The target is a DUF6894 domain-containing protein from Alphaproteobacteria.

Target sequence: MPRFFFHIRDSDSFEIDPEGVEFDSVEDAIVDAKAAAREMMAEMLRTGQPLDGQRFEIADERGRVIEILPFRSVLNLQ

Starting nanobody, numbered sequentially along the chain: EVQLQASGGGLVQAGGSLRLSCAASGSLFGYSVMAWYRQSPGKERELVAKSGKLRTKYADSVKGRFTISNDAAKNTVDLQMNSLKPEDTAVYYCNAARKIGDDDWYQVERVWGQGTQVTVSS

Predicted complex (target, then binder):
């Protein structure tokens, strides 16, 4: 089962995911990342932390970035 | 060159508490994640808790009982372990991780320290 790594980048920092998580497909990994982004943004709002352009950079086992998911992309704003 | 040293282990009865500390000698420049792992005899090393600027994560088996934190006064990354169980018996290791490679191709480099033994008696 493939393993995906959920690195986080914001405007001035980078946080590596050294363990990763196994999913059947990249589509399942993206669904999980969207849920995680929602949870993290909710906590940031509760604590007054800025939404500073954070994004997941999802990498495969070879270290290649295969998907970029901006946290704000999970918001349903009209 | 960075070297890590875990300390604070010992023998404790079930239900007790211990606080582990991870001290670094050398520079942690570029290391974005500090973590605690543990290894019981005959098992693979497993993640216990990790902490970075943006995210903190715990293994399911320790959630609500263990807390990872920075101690700025001692310049350490600590693991407070409460409500200890015999199955928490293991050698505990701290680890630092960083990205190497370019922005489109990430590789992980880890530094491991010597471990500290935690033994929980029933």

All structures and binding effects described here are computed predictions, not measurements.

## Design 1

Q: What does W105→T/Q107→K in the binder's CDR3 do?

A: It ranks about level with the starting design, which remains the reference. W105 rests against target R64, and Q107 hydrogen-bonds to the backbone of target R62. Their replacements only graze the target, so neither contact appears essential.

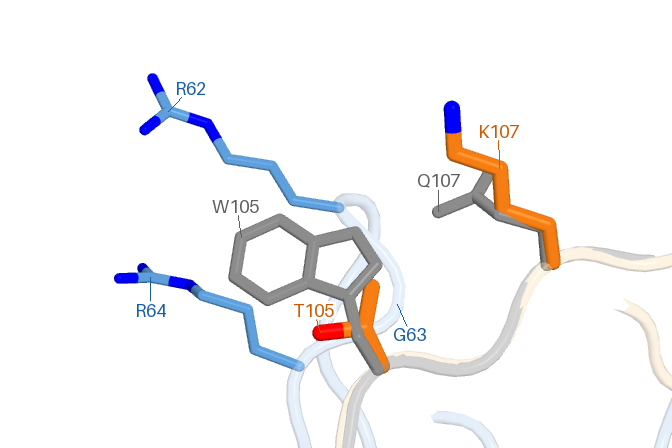
W105→T/Q107→K beside target R62, G63 and R64, with old side chains gray, new ones orange and target residues blue. Each close-up shows one of several predicted models, with close polar atoms joined by dashes; the description keeps to bonds found in a majority of the models.

## Design 2

Q: How does G52→R/K53→W in CDR2 fare?

A: It ranks far worse, and no reliable complex is predicted. Tryptophan cannot replace K53's salt bridges to target D10 and D12, and arginine may not fit where G52 skims target E15. Either substitution could be responsible.

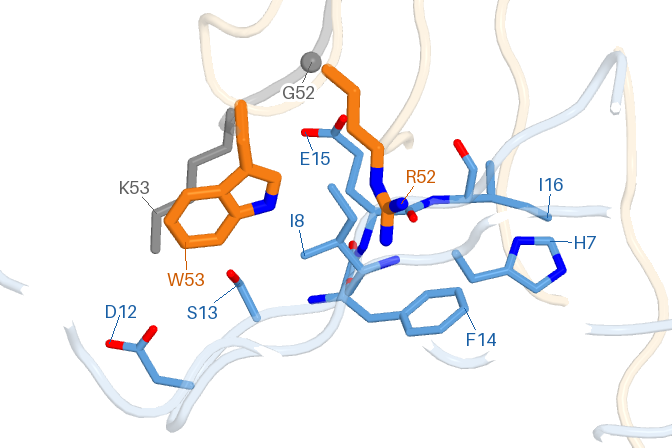
G52→R/K53→W overlaid on the reference pose, near target D12, S13 and E15.

## Design 3

Q: What happens with R55→K in CDR2?

A: The design ranks worse, and its placement is uncertain. R55 forms a salt bridge with target E15, lies against I8 and M40, and hydrogen-bonds to the backbone of F6 and E15. Lysine keeps the charge, so arginine's reach and multiple hydrogen-bond donors probably matter.

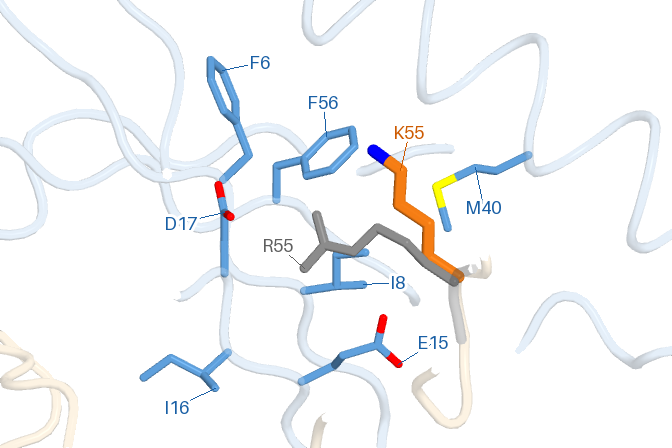
R55→K among target F6, I8, E15 and M40.

## Design 4

Q: And L54→W, next door in CDR2?

A: This ranks better and becomes the reference. Leucine's side chain meets only target I8, whereas tryptophan also reaches D10, E15, M40 and Q54, keeping the backbone hydrogen bond to E15. The broader coverage seems to outweigh losses at binder L47 and R55.

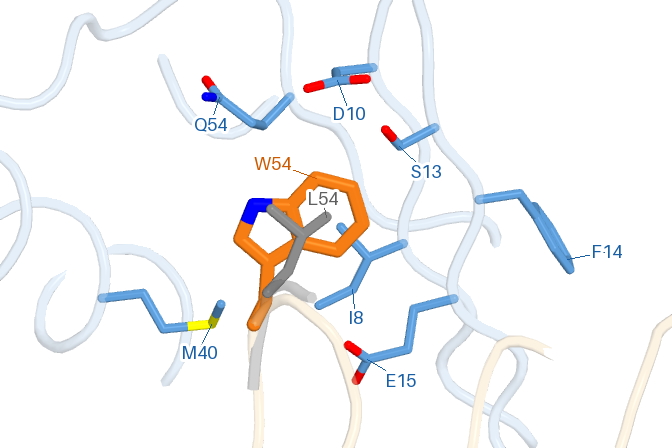
L54→W with target I8, D10, E15, M40 and Q54.

## Design 5

Q: Where does V108→P in CDR3 rank?

A: Worse than the reference. Valine touches target I16 and P18, but proline keeps only P18. The binder shifts, gaining contacts with target E19 and V21 while its S32 and V33 lose hold of target I16. Proline's rigid backbone may force this move.

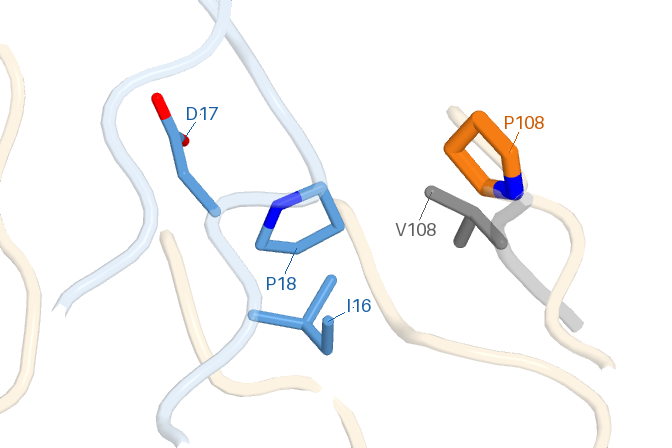
V108→P beside target I16, D17 and P18.

## Design 6

Q: What is the effect of D104→T in CDR3?

A: The ranking hardly moves, and D104 stays. Both residues make a backbone-to-backbone hydrogen bond with target V65, which asks little of the side chain.

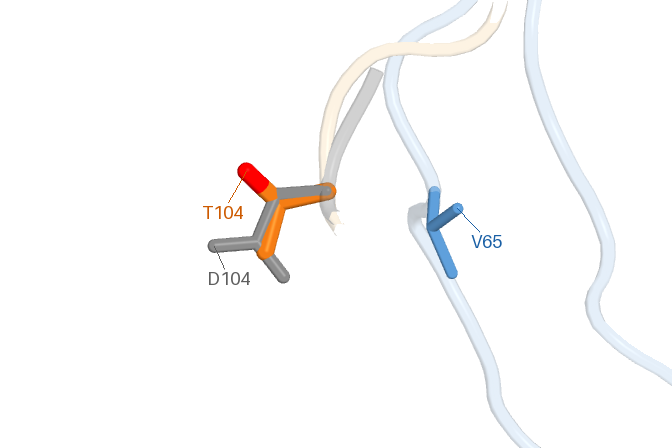
D104→T next to target V65.

## Design 7

Q: How does R55→E/D104→P, spanning CDR2 and CDR3, compare?

A: The pair ranks worse. P104 keeps the backbone bond to target V65. E55 loses the bond to target F6 and puts a negative charge beside target E15, formerly a salt-bridge partner. That makes E55 the likelier cause, though it is not tested alone.

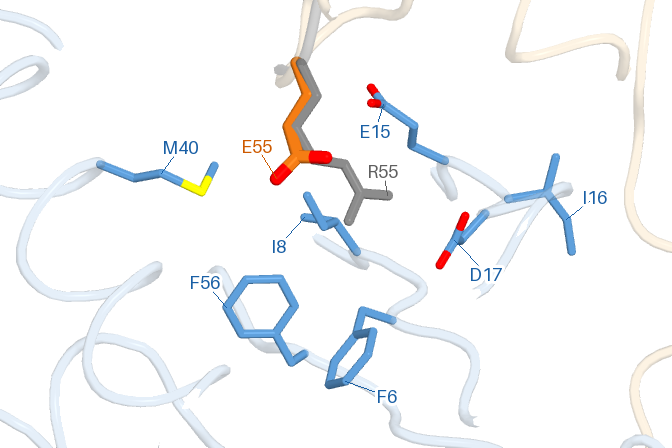
R55→E near target F6, I8 and E15.

## Design 8

Q: What comes of S32→Y in CDR1?

A: It ranks far worse, with no dependable binding position predicted. The small serine sits against target E15 and hydrogen-bonds to the backbone of I16. A bulky ring may not fit so close to the target's main chain.

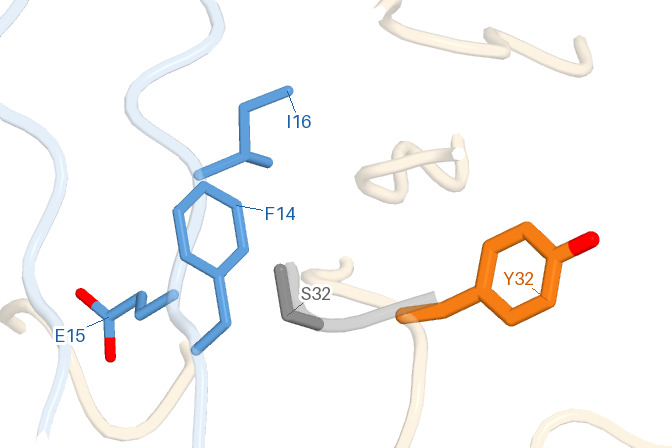
S32→Y overlaid on the reference pose, beside target F14, E15 and I16.

## Design 9

Q: What about G52→M/Y106→F, in CDR2 and CDR3?

A: This design ranks far worse and cannot be placed with confidence. Phenylalanine lacks the hydroxyl that lets Y106 hydrogen-bond to target R9 and E57, while methionine adds bulk near target E15. Both designs replacing G52 fare badly, suggesting a tight space, but each carries a second substitution.

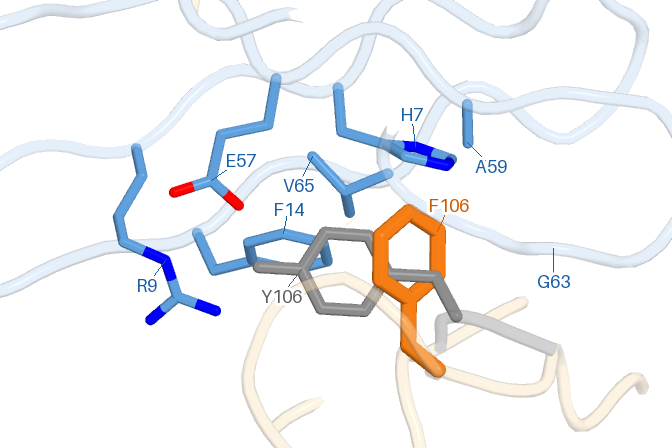
Y106→F overlaid on the reference pose, among target H7, R9, F14 and E57.

## Design 10

Q: How does D104→R/R110→K in CDR3 turn out?

A: It ranks about the same and is not kept. The backbone bond to target V65 survives the charge reversal at binder position 104. K110 preserves the salt bridge to target E19 and touches P18 instead of hydrogen-bonding to its backbone.

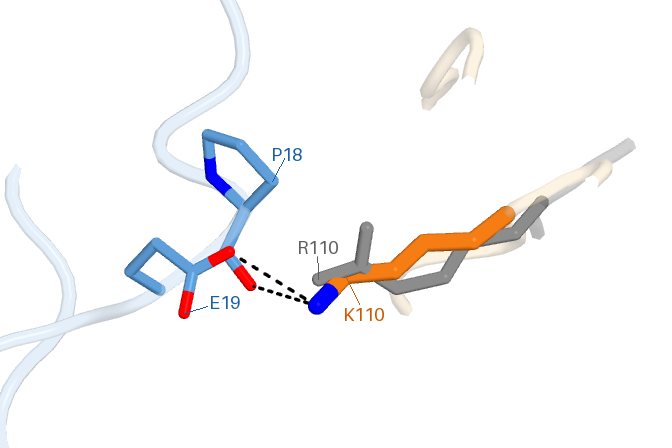
R110→K with target P18 and E19.

## Design 11

Q: What does S32→I do in CDR1?

A: Isoleucine ranks far worse. It lies against target F14 and E15, but its side chain cannot hydrogen-bond to I16. Binder W54 and Y106 also lose contact with target M40 and E57, respectively, so a branched, nonpolar residue here may disturb the wider fit.

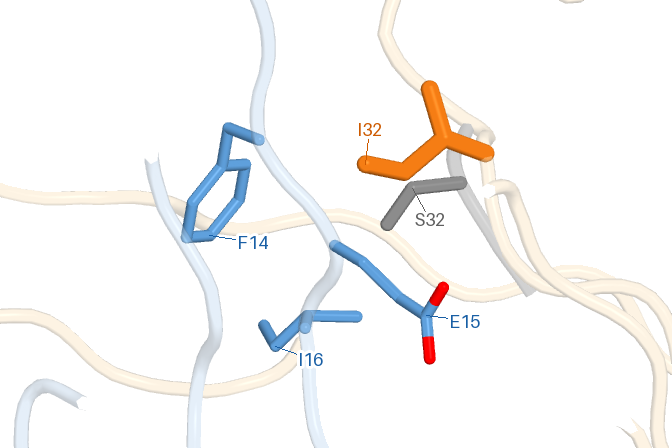
S32→I beside target F14, E15 and I16.

## Design 12

Q: And S32→G at the same site?

A: Glycine ranks worse, though less severely than isoleucine. It makes no lasting contact with the target. Small size alone therefore seems insufficient, and serine's hydroxyl probably contributes.

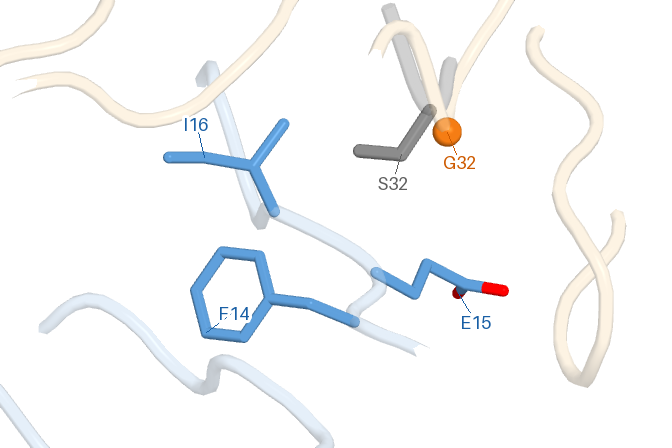
S32→G beside target F14, E15 and I16.

## Design 13

Q: Where does K50→F/R110→H, in CDR2 and CDR3, land?

A: It ranks better, and both substitutions enter the reference. F50 gives up salt bridges to target D17 and E19 to lie against P18. H110 loses arginine's bonds to target P18 and E19 and finds no steady partner. Elsewhere, binder W54 gains a hydrogen bond to target D10, while binder A97 and V108 leave target P18.

Aromatic rings pair well with proline, and exposed salt bridges often add little because water competes for the charges. That may explain the gain, but neither substitution can take sole credit.

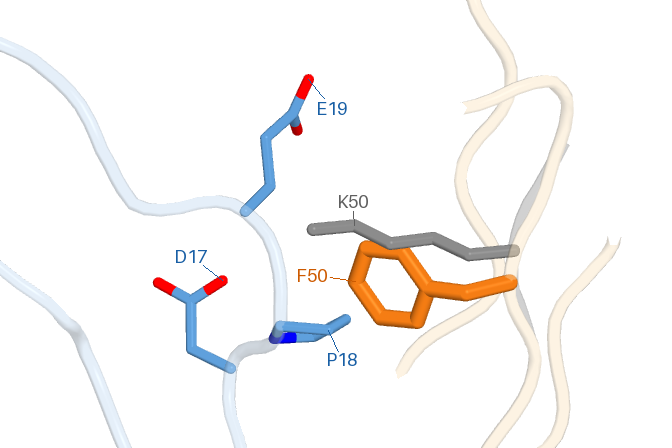
K50→F with target D17, P18 and E19.

## Design 14

Q: What does Q107→K in CDR3 do on its own?

A: The ranking is essentially unchanged, so Q107 stays. Glutamine now only brushes target R62, and lysine makes no persistent contact, which fits a peripheral position.

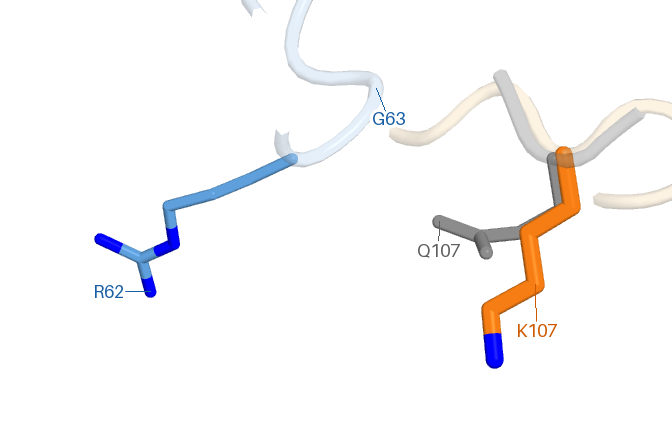
Q107→K near target R62 and G63.

## Design 15

Q: How does S32→E in CDR1 fare?

A: It ranks level with the reference and is not adopted. Glutamate loses serine's hydrogen bonds to the backbone of target F14 and I16 but settles against S13 and F14, while binder V33 gains contact with target E15. Serine's bonds thus seem replaceable, at least in this reference. A flexible polar chain may find room that tyrosine and isoleucine cannot, while supplying contacts that glycine lacks.

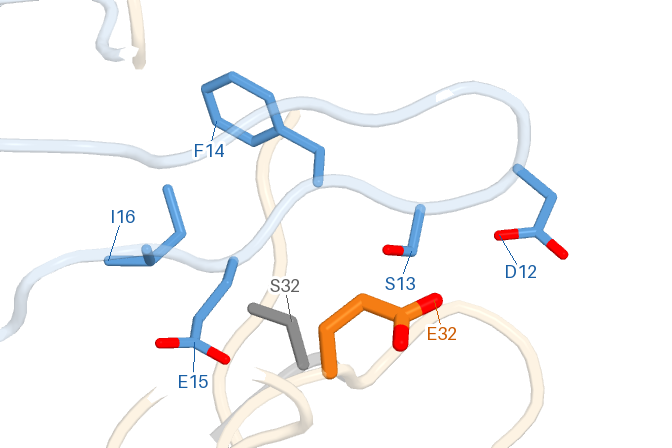
S32→E along target S13, F14, E15 and I16.

## Design 16

Q: What follows from W54→Y in CDR2?

A: Tyrosine ranks better and is carried forward. It gives up target M44 and Q49 but still touches I8, D10, E15, M40 and Q54. It also keeps the hydrogen bonds to target D10 and E15 and adds one to Q54. A hydroxyl-tipped ring seems to suit this partly nonpolar, partly polar patch.

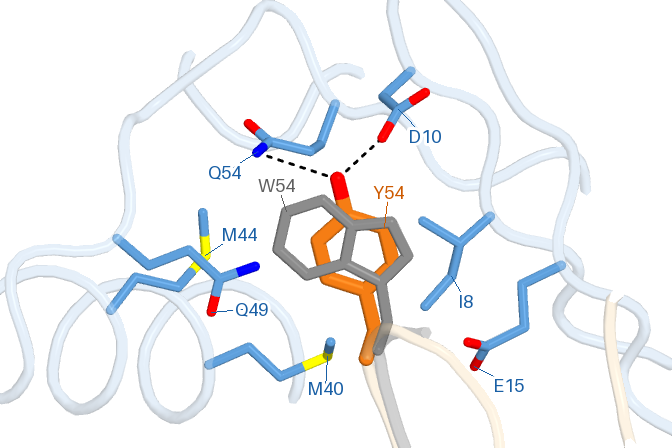
W54→Y among target I8, D10, M40, M44, Q49 and Q54.

## The resulting design

The best design overall carries K50→F/L54→Y/R110→H and ranks far better than the start, with a confidently predicted interface.

Final sequence: EVQLQASGGGLVQAGGSLRLSCAASGSLFGYSVMAWYRQSPGKERELVAFSGKYRTKYADSVKGRFTISNDAAKNTVDLQMNSLKPEDTAVYYCNAARKIGDDDWYQVEHVWGQGTQVTVSS

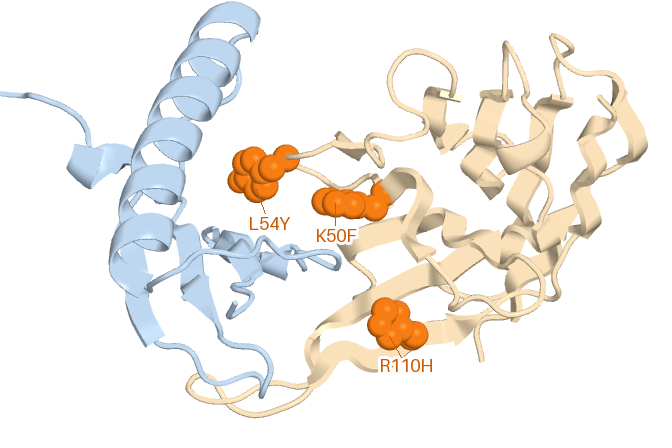
The whole final complex, with the target pale blue, the binder pale orange and the side chains that differ from the start as orange spheres.

## What this target wants

The predictions favor a CDR2 that forms backbone hydrogen bonds with the target strand at E15. On the binder, they favor an aromatic residue at 54, preferably tyrosine, over target I8 and M40, and arginine at 55 to engage target F6 and E15. Serine suits binder position 32, where glutamate is also tolerated, and valine suits 108, against target I16.

Evidence from paired substitutions is less direct. It supports binder F50 against target P18, together with binder H110. It also supports keeping binder G52, K53 and Y106, with the lysine facing target D10 and D12. Binder positions 104, 105 and 107 look permissive, with 104 contributing through its backbone.

The predictions disfavor tyrosine, isoleucine or glycine at binder position 32, proline at 108, and lysine or, probably, glutamate at 55. Bulk at 52 is also suspect.